User: A tyrosine at the end of a helix marks the site on my target, an XRE family transcriptional regulator from Desulfuromonas. The binder is a nanobody, numbered sequentially along its chain.

Target: MSNEKSRRDIGLRLKEARNTLAMTQTAFSEPLGVRQSHISGIEKGEREPSDTLILLMEYHYGISRTWIKHGEGSMLLDKKHDDINLPQEQQRLLNAYSVAEDSIKYAALTMLENSAEKSQSAKKHK

Starting binder: QVQLQESGGGLVQPGGSLRLSCAASGLTSSTIVDSWYRQAPGKERELVATTMSLYGFEQYADSVKGRFTISRDNAKNTVSLQMNSLKPEDTAVYYCNLKENLRRGIYDYWGQGTQVTVSS

Computed backbone of the complex, before any changes:
């Protein structure tokens, strides 16, 4: 059983959404606090986006979490992000993120993405 | 029937300003992604600016950053492009592109284009 097809499908959907928004990978990555190479790796299926990154894509761009993860429903939401029903922990994250300085946003996301990458690599080697 | 009305093009001297507008009628719902593209003779069409009104996102081509500003009036279903400090290389036909988010998918609508000429 392989998650490679799932990662490839998610990557293709991310690329489709980004192209619908008429954005380069660099422009797309900047509000999300990740490097262009991180978006490129997801689009190629080399890595899976974290739940935090998926949430931020919905917050900033209206890209549906259900659609990006599973291909279900519409690609883009037509509601404001504040109508989204989220678990309390995720809502606290978005609230803190929305008021943080850009340098803090970038540092925090980098720490979370690096930690998630290490966990995925450890699972892959087992 | 969806109709796009572009306006605001014309002839202007280098360093001048123009404001393009694109008003939509006949949409089933509001647009979600609005863009301006341009095409100079013999060149491929290029993106100039994009906005997502619901999410407050704006994106600009590097060649126009700091000089052009995209904006949207949701009540009038109108997207505008304010073009300042115009240069001869900005000469092109400008097209608006509006994307409607419908249950069956994302639908694109294109204007017929408006000529902008920057010349002495």
């Amino acid at each position: 059983m392989s998650n490679e097809k799932s990662r490839r499908d998610i990557g293709l959907r991310l690329k489709e959404a980004r192209n619908t928004l008429a954005m380069t990978q660099t422009a797309f990555s900047e509000p999300l606090g990740v490097r262009q190479s991180h978006i490129s790796g997801i689009e190629k299926g080399e890595r899976e986006p974290s739940d935090t990154l998926i949430l931020l894509m919905e917050y900033h761009y209206g890209i549906s979490r259900t659609w990006i993860k599973h291909g279900e429903g519409s690609m883009l939401l037509d509601k404001k992000h504040d109508d989204i029903n989220l678990p309390q922990e995720q809502q606290r994250l978005l609230n803190a993120y929305s008021v943080a300085e850009d340098s803090i946003k970038y540092a925090a996301l980098t720490m979370l993405e690096n930690s998630a990458e290490k966990s995925q690599s450890a699972k892959k080697h087992k | 029937q969806v109709q796009l009305q572009e306006s605001g093009g014309g002839l202007v001297q280098p360093g001048g300003s123009l404001r393009l507008s694109c008003a939509a009628s006949g949409l089933t719902s509001s647009t979600i992604v609005d863009s301006w593209y341009r095409q100079a003779p013999g060149k491929e069409r290029e993106l100039v600016a994009t906005t997502m009104s619901l999410y407050g996102f704006e994106q600009y081509a590097d060649s126009v950053k700091g000089r052009f500003t995209i904006s949207r009036d949701n009540a009038k279903n109108t997207v505008s492009l304010q073009m300042n400090s115009l240069k001869p290389e900005d000469t092109a036909v400008y097209y608006c592109n509006l994307k409607e988010n419908l249950r069956r998918g994302i639908y694109d609508y294109w204007g017929q284009g408006t000529q902008v000429t920057v010349s002495s």

What holds them together?

Advisor: That tyrosine, the target's Tyr61, meets the binder's Met52, Tyr55 and Phe57 in CDR2. CDR1 and CDR3 share the target's Leu76, on a loop, and also reach its helical Leu21 and Thr20, respectively. All structures and binding effects here are computed, not measured. Each mutant is compared with the template, the best binder so far.

User: The binder's Tyr55 lies against target residues Tyr59 to Gly62, while Arg104 in CDR3 has no steady contact. Is my colleague right that Tyr55→Arg/Arg104→Pro binds more poorly?

Advisor: No, it is predicted to bind more strongly and becomes the template. Arg55 still covers the target's His60 to Gly62 and hydrogen-bonds to the Glu58 and Tyr59 backbone, plausibly because helix ends expose carbonyls. Pro104 has no steady partner, but may contribute. The binder's Thr31 gains contacts, Met52 loses some, and Phe57 trades the target's Met23 for Leu21.

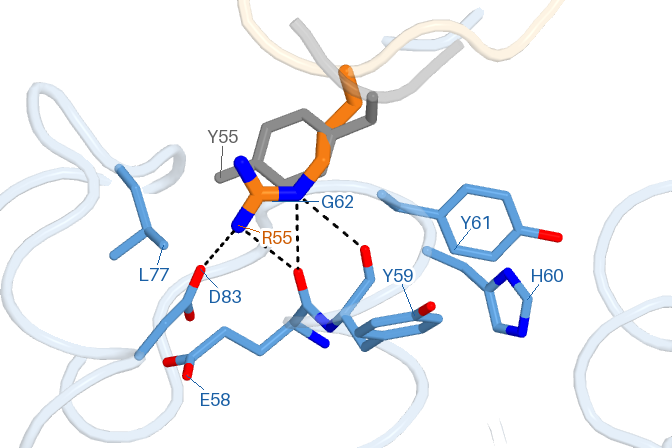
Tyr55→Arg beside target Glu58 to Gly62, with the old side chain gray, the new one orange and target residues blue. In every panel, a dashed line is a polar contact in that particular model; the text counts only contacts that most of the models share.

User: Thr31 in CDR1 and Asn101 in CDR3 both touch the target's Leu76, and hydrogen-bond to its Leu77 and Leu76 backbone, respectively. If I introduce Thr31→Val/Asn101→Phe, does binding go down?

Advisor: Yes, predicted binding drops. Both still touch Leu76, with Val31 reaching the target's Asp78 and Phe101 its Thr20. The hydrogen bonds are gone, and the ring may fit awkwardly.

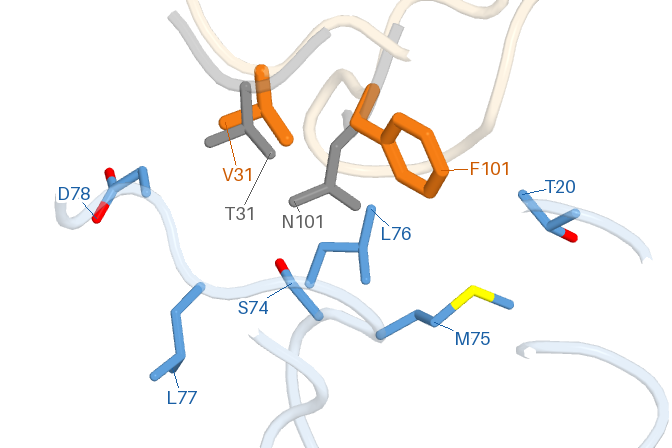
Thr31→Val/Asn101→Phe near target Thr20 and Ser74 to Asp78.

User: I'm thinking about Arg55→Gly/Phe57→Trp. Arg55 grips the target's helix end, and Phe57 rests on its Leu21 and Tyr61. Worth it?

Advisor: Not for binding; no change is expected, so the template stays. Trp57 keeps both partners, Gly55 has no steady contact, and the binder's Met52 and Leu54 each lose one. Either the larger ring compensates or Arg55 matters less than its contacts suggest.

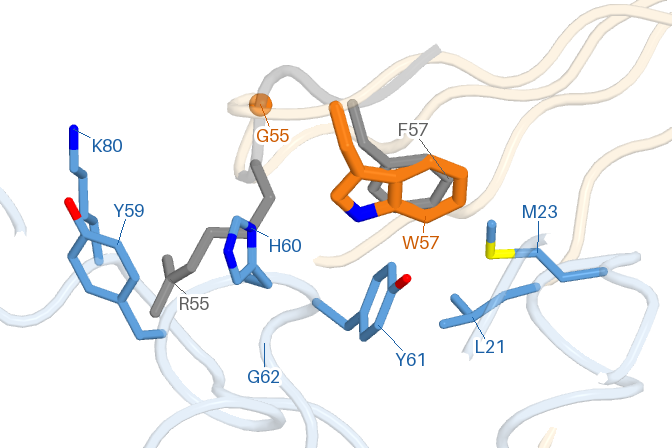
Arg55→Gly/Phe57→Trp near target Leu21 and Tyr59 to Gly62.

User: Val33 in CDR1 sits on the target's Leu21, and Thr50 in CDR2 grazes Leu21 and Ala22. Should I expect Val33→Asn/Thr50→Val to leave binding intact, or change it?

Advisor: Expect a large change for the worse, with no reliable placement on the target. A polar amide may suit the leucine poorly, though losing Thr50's hydroxyl could also matter.

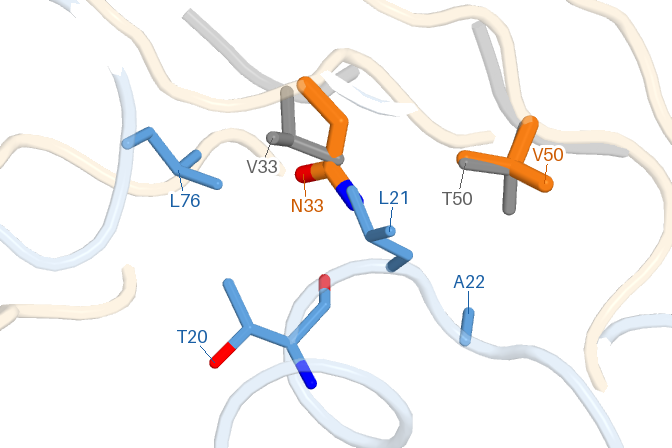
Val33→Asn/Thr50→Val laid onto the template's pose, near target Leu21 and Ala22.

User: In CDR1, Ser30 just brushes the target's Asp78, and Ser35 its Ala22. My colleague thinks Ser30→Arg/Ser35→Asn weakens binding. True?

Advisor: Your colleague is right, by a wide predicted margin. No trustworthy pose emerges, and such light contacts don't explain the loss.

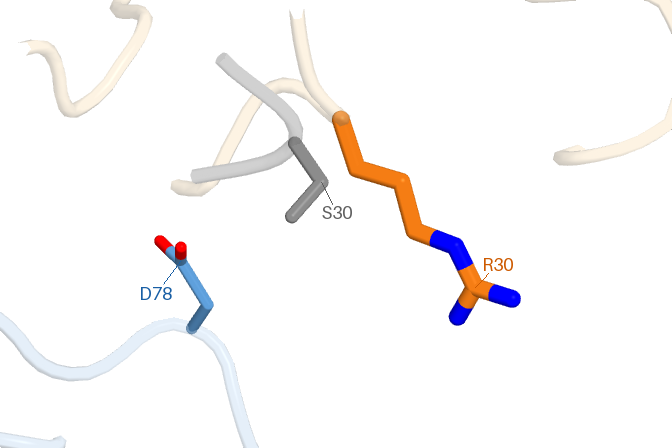
Ser30→Arg near target Asp78.

User: So if I introduce Thr50→Tyr/Arg55→Asp, replacing the threonine beside the target's Ala22 and the arginine bonded to its backbone, does binding go down?

Advisor: Yes, it drops sharply in the prediction, leaving the pose uncertain. Tyrosine may crowd Ala22, and aspartate could repel the carbonyls that arginine bonds to.

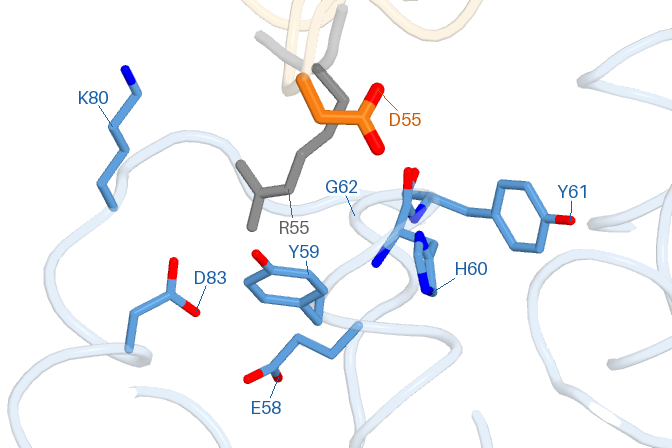
Arg55→Asp laid onto the template's pose, near target Glu58 to Gly62.

User: Is Thr31→Arg/Arg55→Gln worth trying? The old residues hydrogen-bond to the target's backbone, Thr31 at Leu77 and Arg55 at Glu58 and Tyr59.

Advisor: Probably not; binding is predicted to fall steeply, with no dependable pose. Since one mutant tolerates losing Arg55, I suspect the long Arg31 beside the target's loop, but neither mutation is isolated.

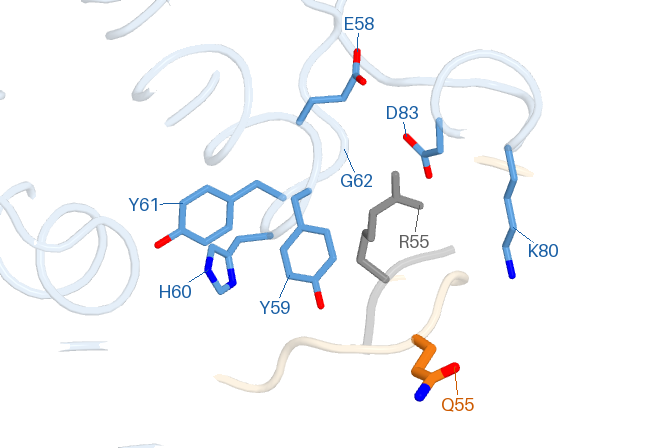
Arg55→Gln laid onto the template's pose, near target Glu58 to Gly62.

User: Phe57 contacts the target's Leu21 and Tyr61, and Asn101 bonds to its Leu76 backbone. Would Phe57→Leu/Asn101→Lys preserve binding or change it?

Advisor: It changes computed binding for the worse, and the new contacts are unresolved. Leucine keeps position 57 hydrophobic, so a charge against Leu76 seems the likelier problem.

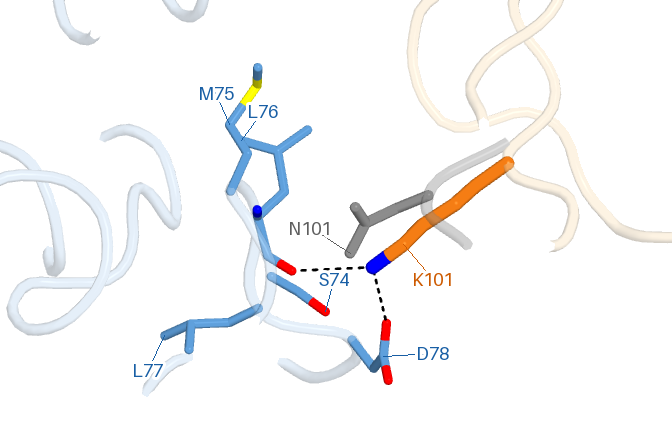
Asn101→Lys near target Ser74 to Asp78.

User: My colleague expects poorer binding from Thr31→Asp/Asn101→Asp, which replaces two hydrogen-bonding neighbors of the target's Leu76. Is that so?

Advisor: Yes, much poorer binding is predicted, without a credible pose. Two carboxylates may be costly to bury against leucine, especially near the target's acidic Asp78.

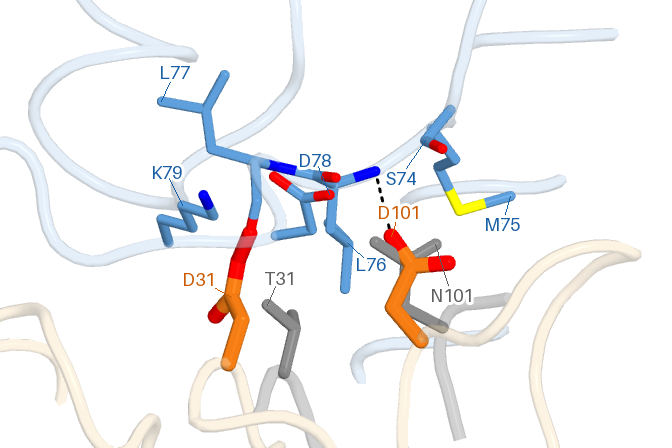
Thr31→Asp/Asn101→Asp near target Ser74 to Lys79.

User: Leu54 in CDR2 leans on the target's Asp78, and Arg103 in CDR3 skims its Ser74. Does binding go down with Leu54→Lys/Arg103→Phe?

Advisor: Yes, modelled binding drops a long way, and no pose is convincing. Lysine could pair with Asp78, but the target's Lys79 and Lys80 may repel it. Phe103 could also be responsible.

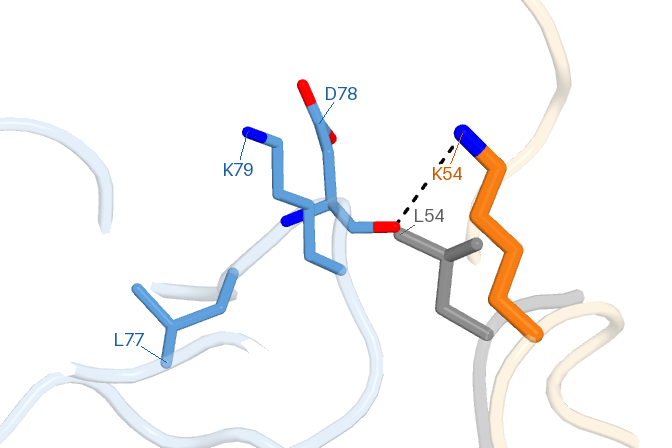
Leu54→Lys near target Leu77 to Lys79.

User: I'm considering Gly56→Asp/Phe57→Val in CDR2. Gly56 has no steady contact, and Phe57 touches the target's Leu21 and Tyr61. Worth it?

Advisor: Probably, yes. A gain is predicted, making this the template. Val57 keeps only Tyr61 and Asp56 finds no lasting partner, but the binder's Met52 regains Leu21 and Tyr61. Valine may make room for the methionine, or aspartate may reshape the loop.

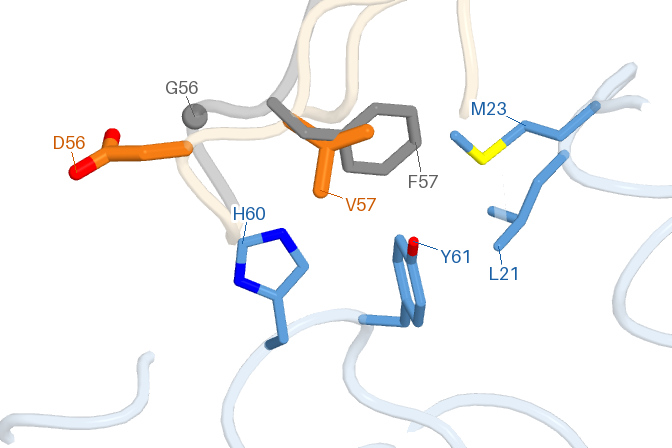
Gly56→Asp/Phe57→Val near target Leu21, Met23, His60 and Tyr61.

User: Met52 now spans the target's Leu21 and Tyr61, and Asn101 still bonds to its Leu76. Should I expect Met52→Leu/Asn101→Phe to leave binding intact?

Advisor: No, expect it to weaken. Leu52 keeps both partners. Phe101 loses the hydrogen bond and spreads over the target's Thr20, Met75 and Leu76, while the binder's Ile106 loses Thr20. Both mutants with Phe101 fare worse, suggesting the ring disturbs CDR3 packing.

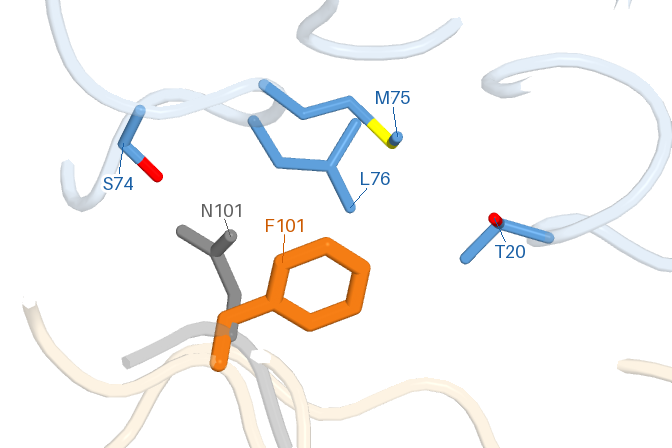
Asn101→Phe near target Thr20 and Ser74 to Leu76.

User: Thr31 touches the target's Leu76 and bonds to its Leu77, while Arg103 hardly reaches its Ser74. Does Thr31→Val/Arg103→Lys bind more poorly, as my colleague thinks?

Advisor: No, predicted binding is comparable, and the template stays. Val31 contacts Leu76 and the target's Asp78, and Lys103 rests on Ser74. Threonine's hydrogen bond looks dispensable, which further implicates Phe101 in the earlier Val31 mutant.

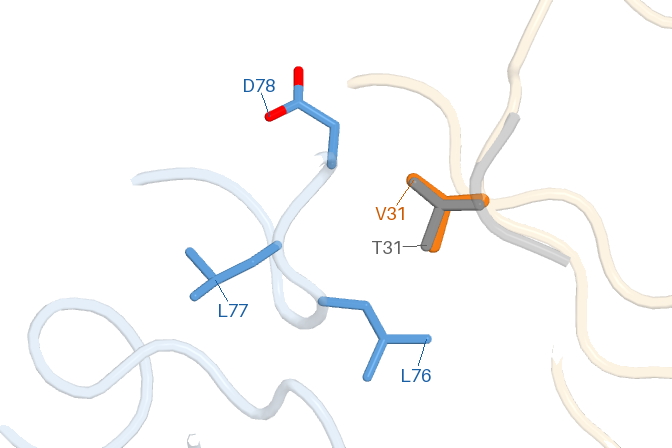
Thr31→Val near target Leu76 to Asp78.

User: So if I introduce Asn101→Ile/Arg103→Gly, replacing the asparagine bonded to the target's Leu76 and the arginine grazing its Ser74, does binding go down?

Advisor: No, predicted binding goes up, and this becomes the template. Ile101 packs against Leu76 without the hydrogen bond, and Gly103's backbone forms one with Ser74. Isoleucine may offer hydrophobic contact without a ring's bulk, and glycine may let the loop approach; their shares can't be separated.

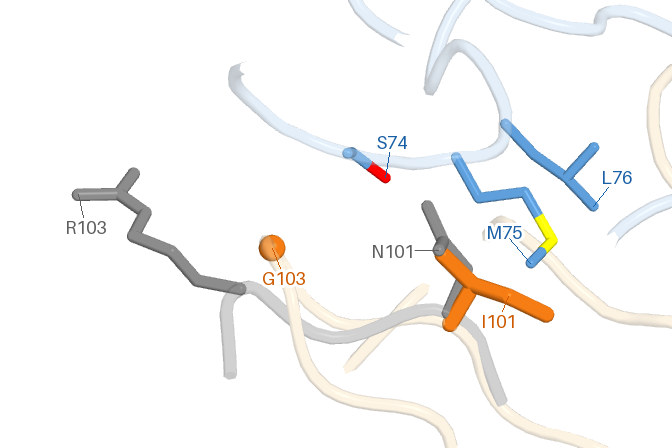
Asn101→Ile/Arg103→Gly near target Ser74 to Leu76.

User: Is Thr50→Asp/Lys99→Ser worth it? Thr50 borders the target's Leu21 and Ala22, and Lys99 in CDR3 lies against its Thr20.

Advisor: Probably not; a large fall is predicted, with no secure pose. Aspartate puts charge beside nonpolar residues, and serine is probably too short to reach Thr20.

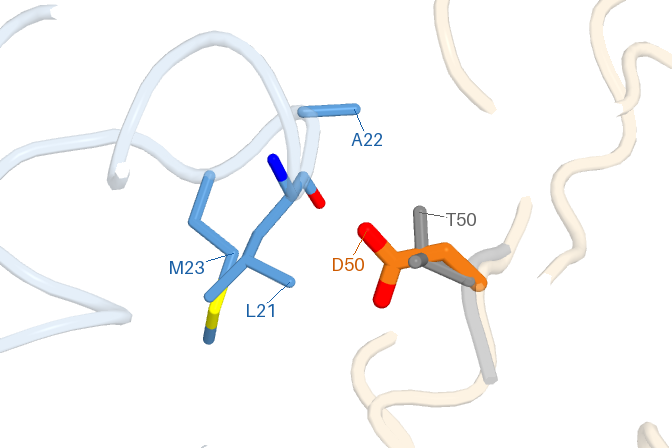
Thr50→Asp laid onto the template's pose, near target Leu21 to Met23.

User: Pro104 lightly touches the target's Gly73, as Thr50 does its Leu21 and Ala22. Should I expect Thr50→Glu/Pro104→Ser to preserve binding or change it?

Advisor: Expect it to become much weaker, again without a reliable pose. Serine may loosen CDR3, but every Thr50 replacement fares badly, even similarly sized valine. Both threonine's size and its hydroxyl may matter, although it never changes alone.

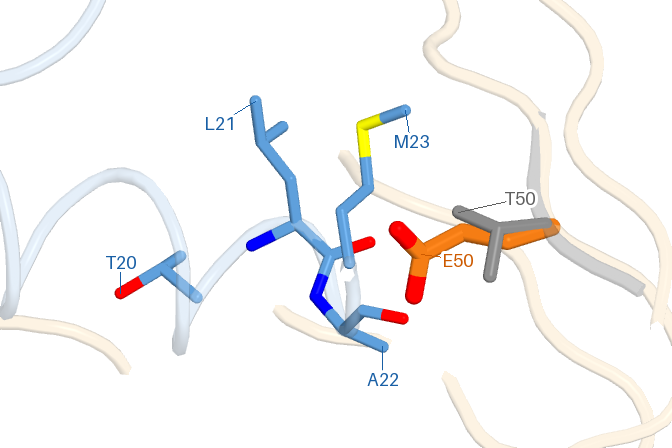
Thr50→Glu/Pro104→Ser laid onto the template's pose, near target Thr20 to Met23.

User: Which design comes out best, and what does this target want?

Advisor: The best carries Tyr55→Arg/Gly56→Asp/Phe57→Val/Asn101→Ile/Arg103→Gly/Arg104→Pro. It is predicted to bind far better than the start, with moderate confidence in its interface.

Final binder: QVQLQESGGGLVQPGGSLRLSCAASGLTSSTIVDSWYRQAPGKERELVATTMSLRDVEQYADSVKGRFTISRDNAKNTVSLQMNSLKPEDTAVYYCNLKEILGPGIYDYWGQGTQVTVSS

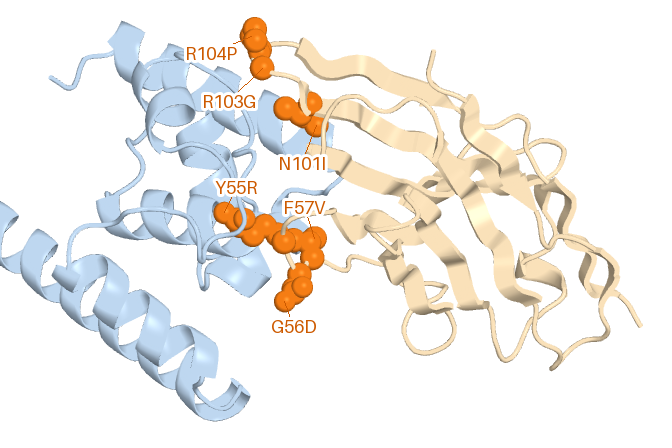
The final complex, with the target pale blue, the binder pale orange and side chains that differ from the start as orange spheres.

The predictions favor hydrophobic cover for the target's Leu21 and Tyr61, supplied by the binder's Val33, Met52 and Val57. The target's Leu76 suits compact, uncharged partners: Ile101, and threonine or valine at binder position 31. Arg55 bonds to the target's backbone at Glu58, Tyr59 and now Lys79, though it appears replaceable alongside Trp57, and Gly103 bonds to its Ser74. Around these, the binder's Leu54 lies along target Asp78 to Lys80, and Lys99 and Ile106 cover target Thr20.

With all mutations paired, individual effects remain inferences, but the predictions favor keeping the binder's Thr50 and avoiding charge at positions 31 and 101, phenylalanine at 101 and a polar side chain at 33.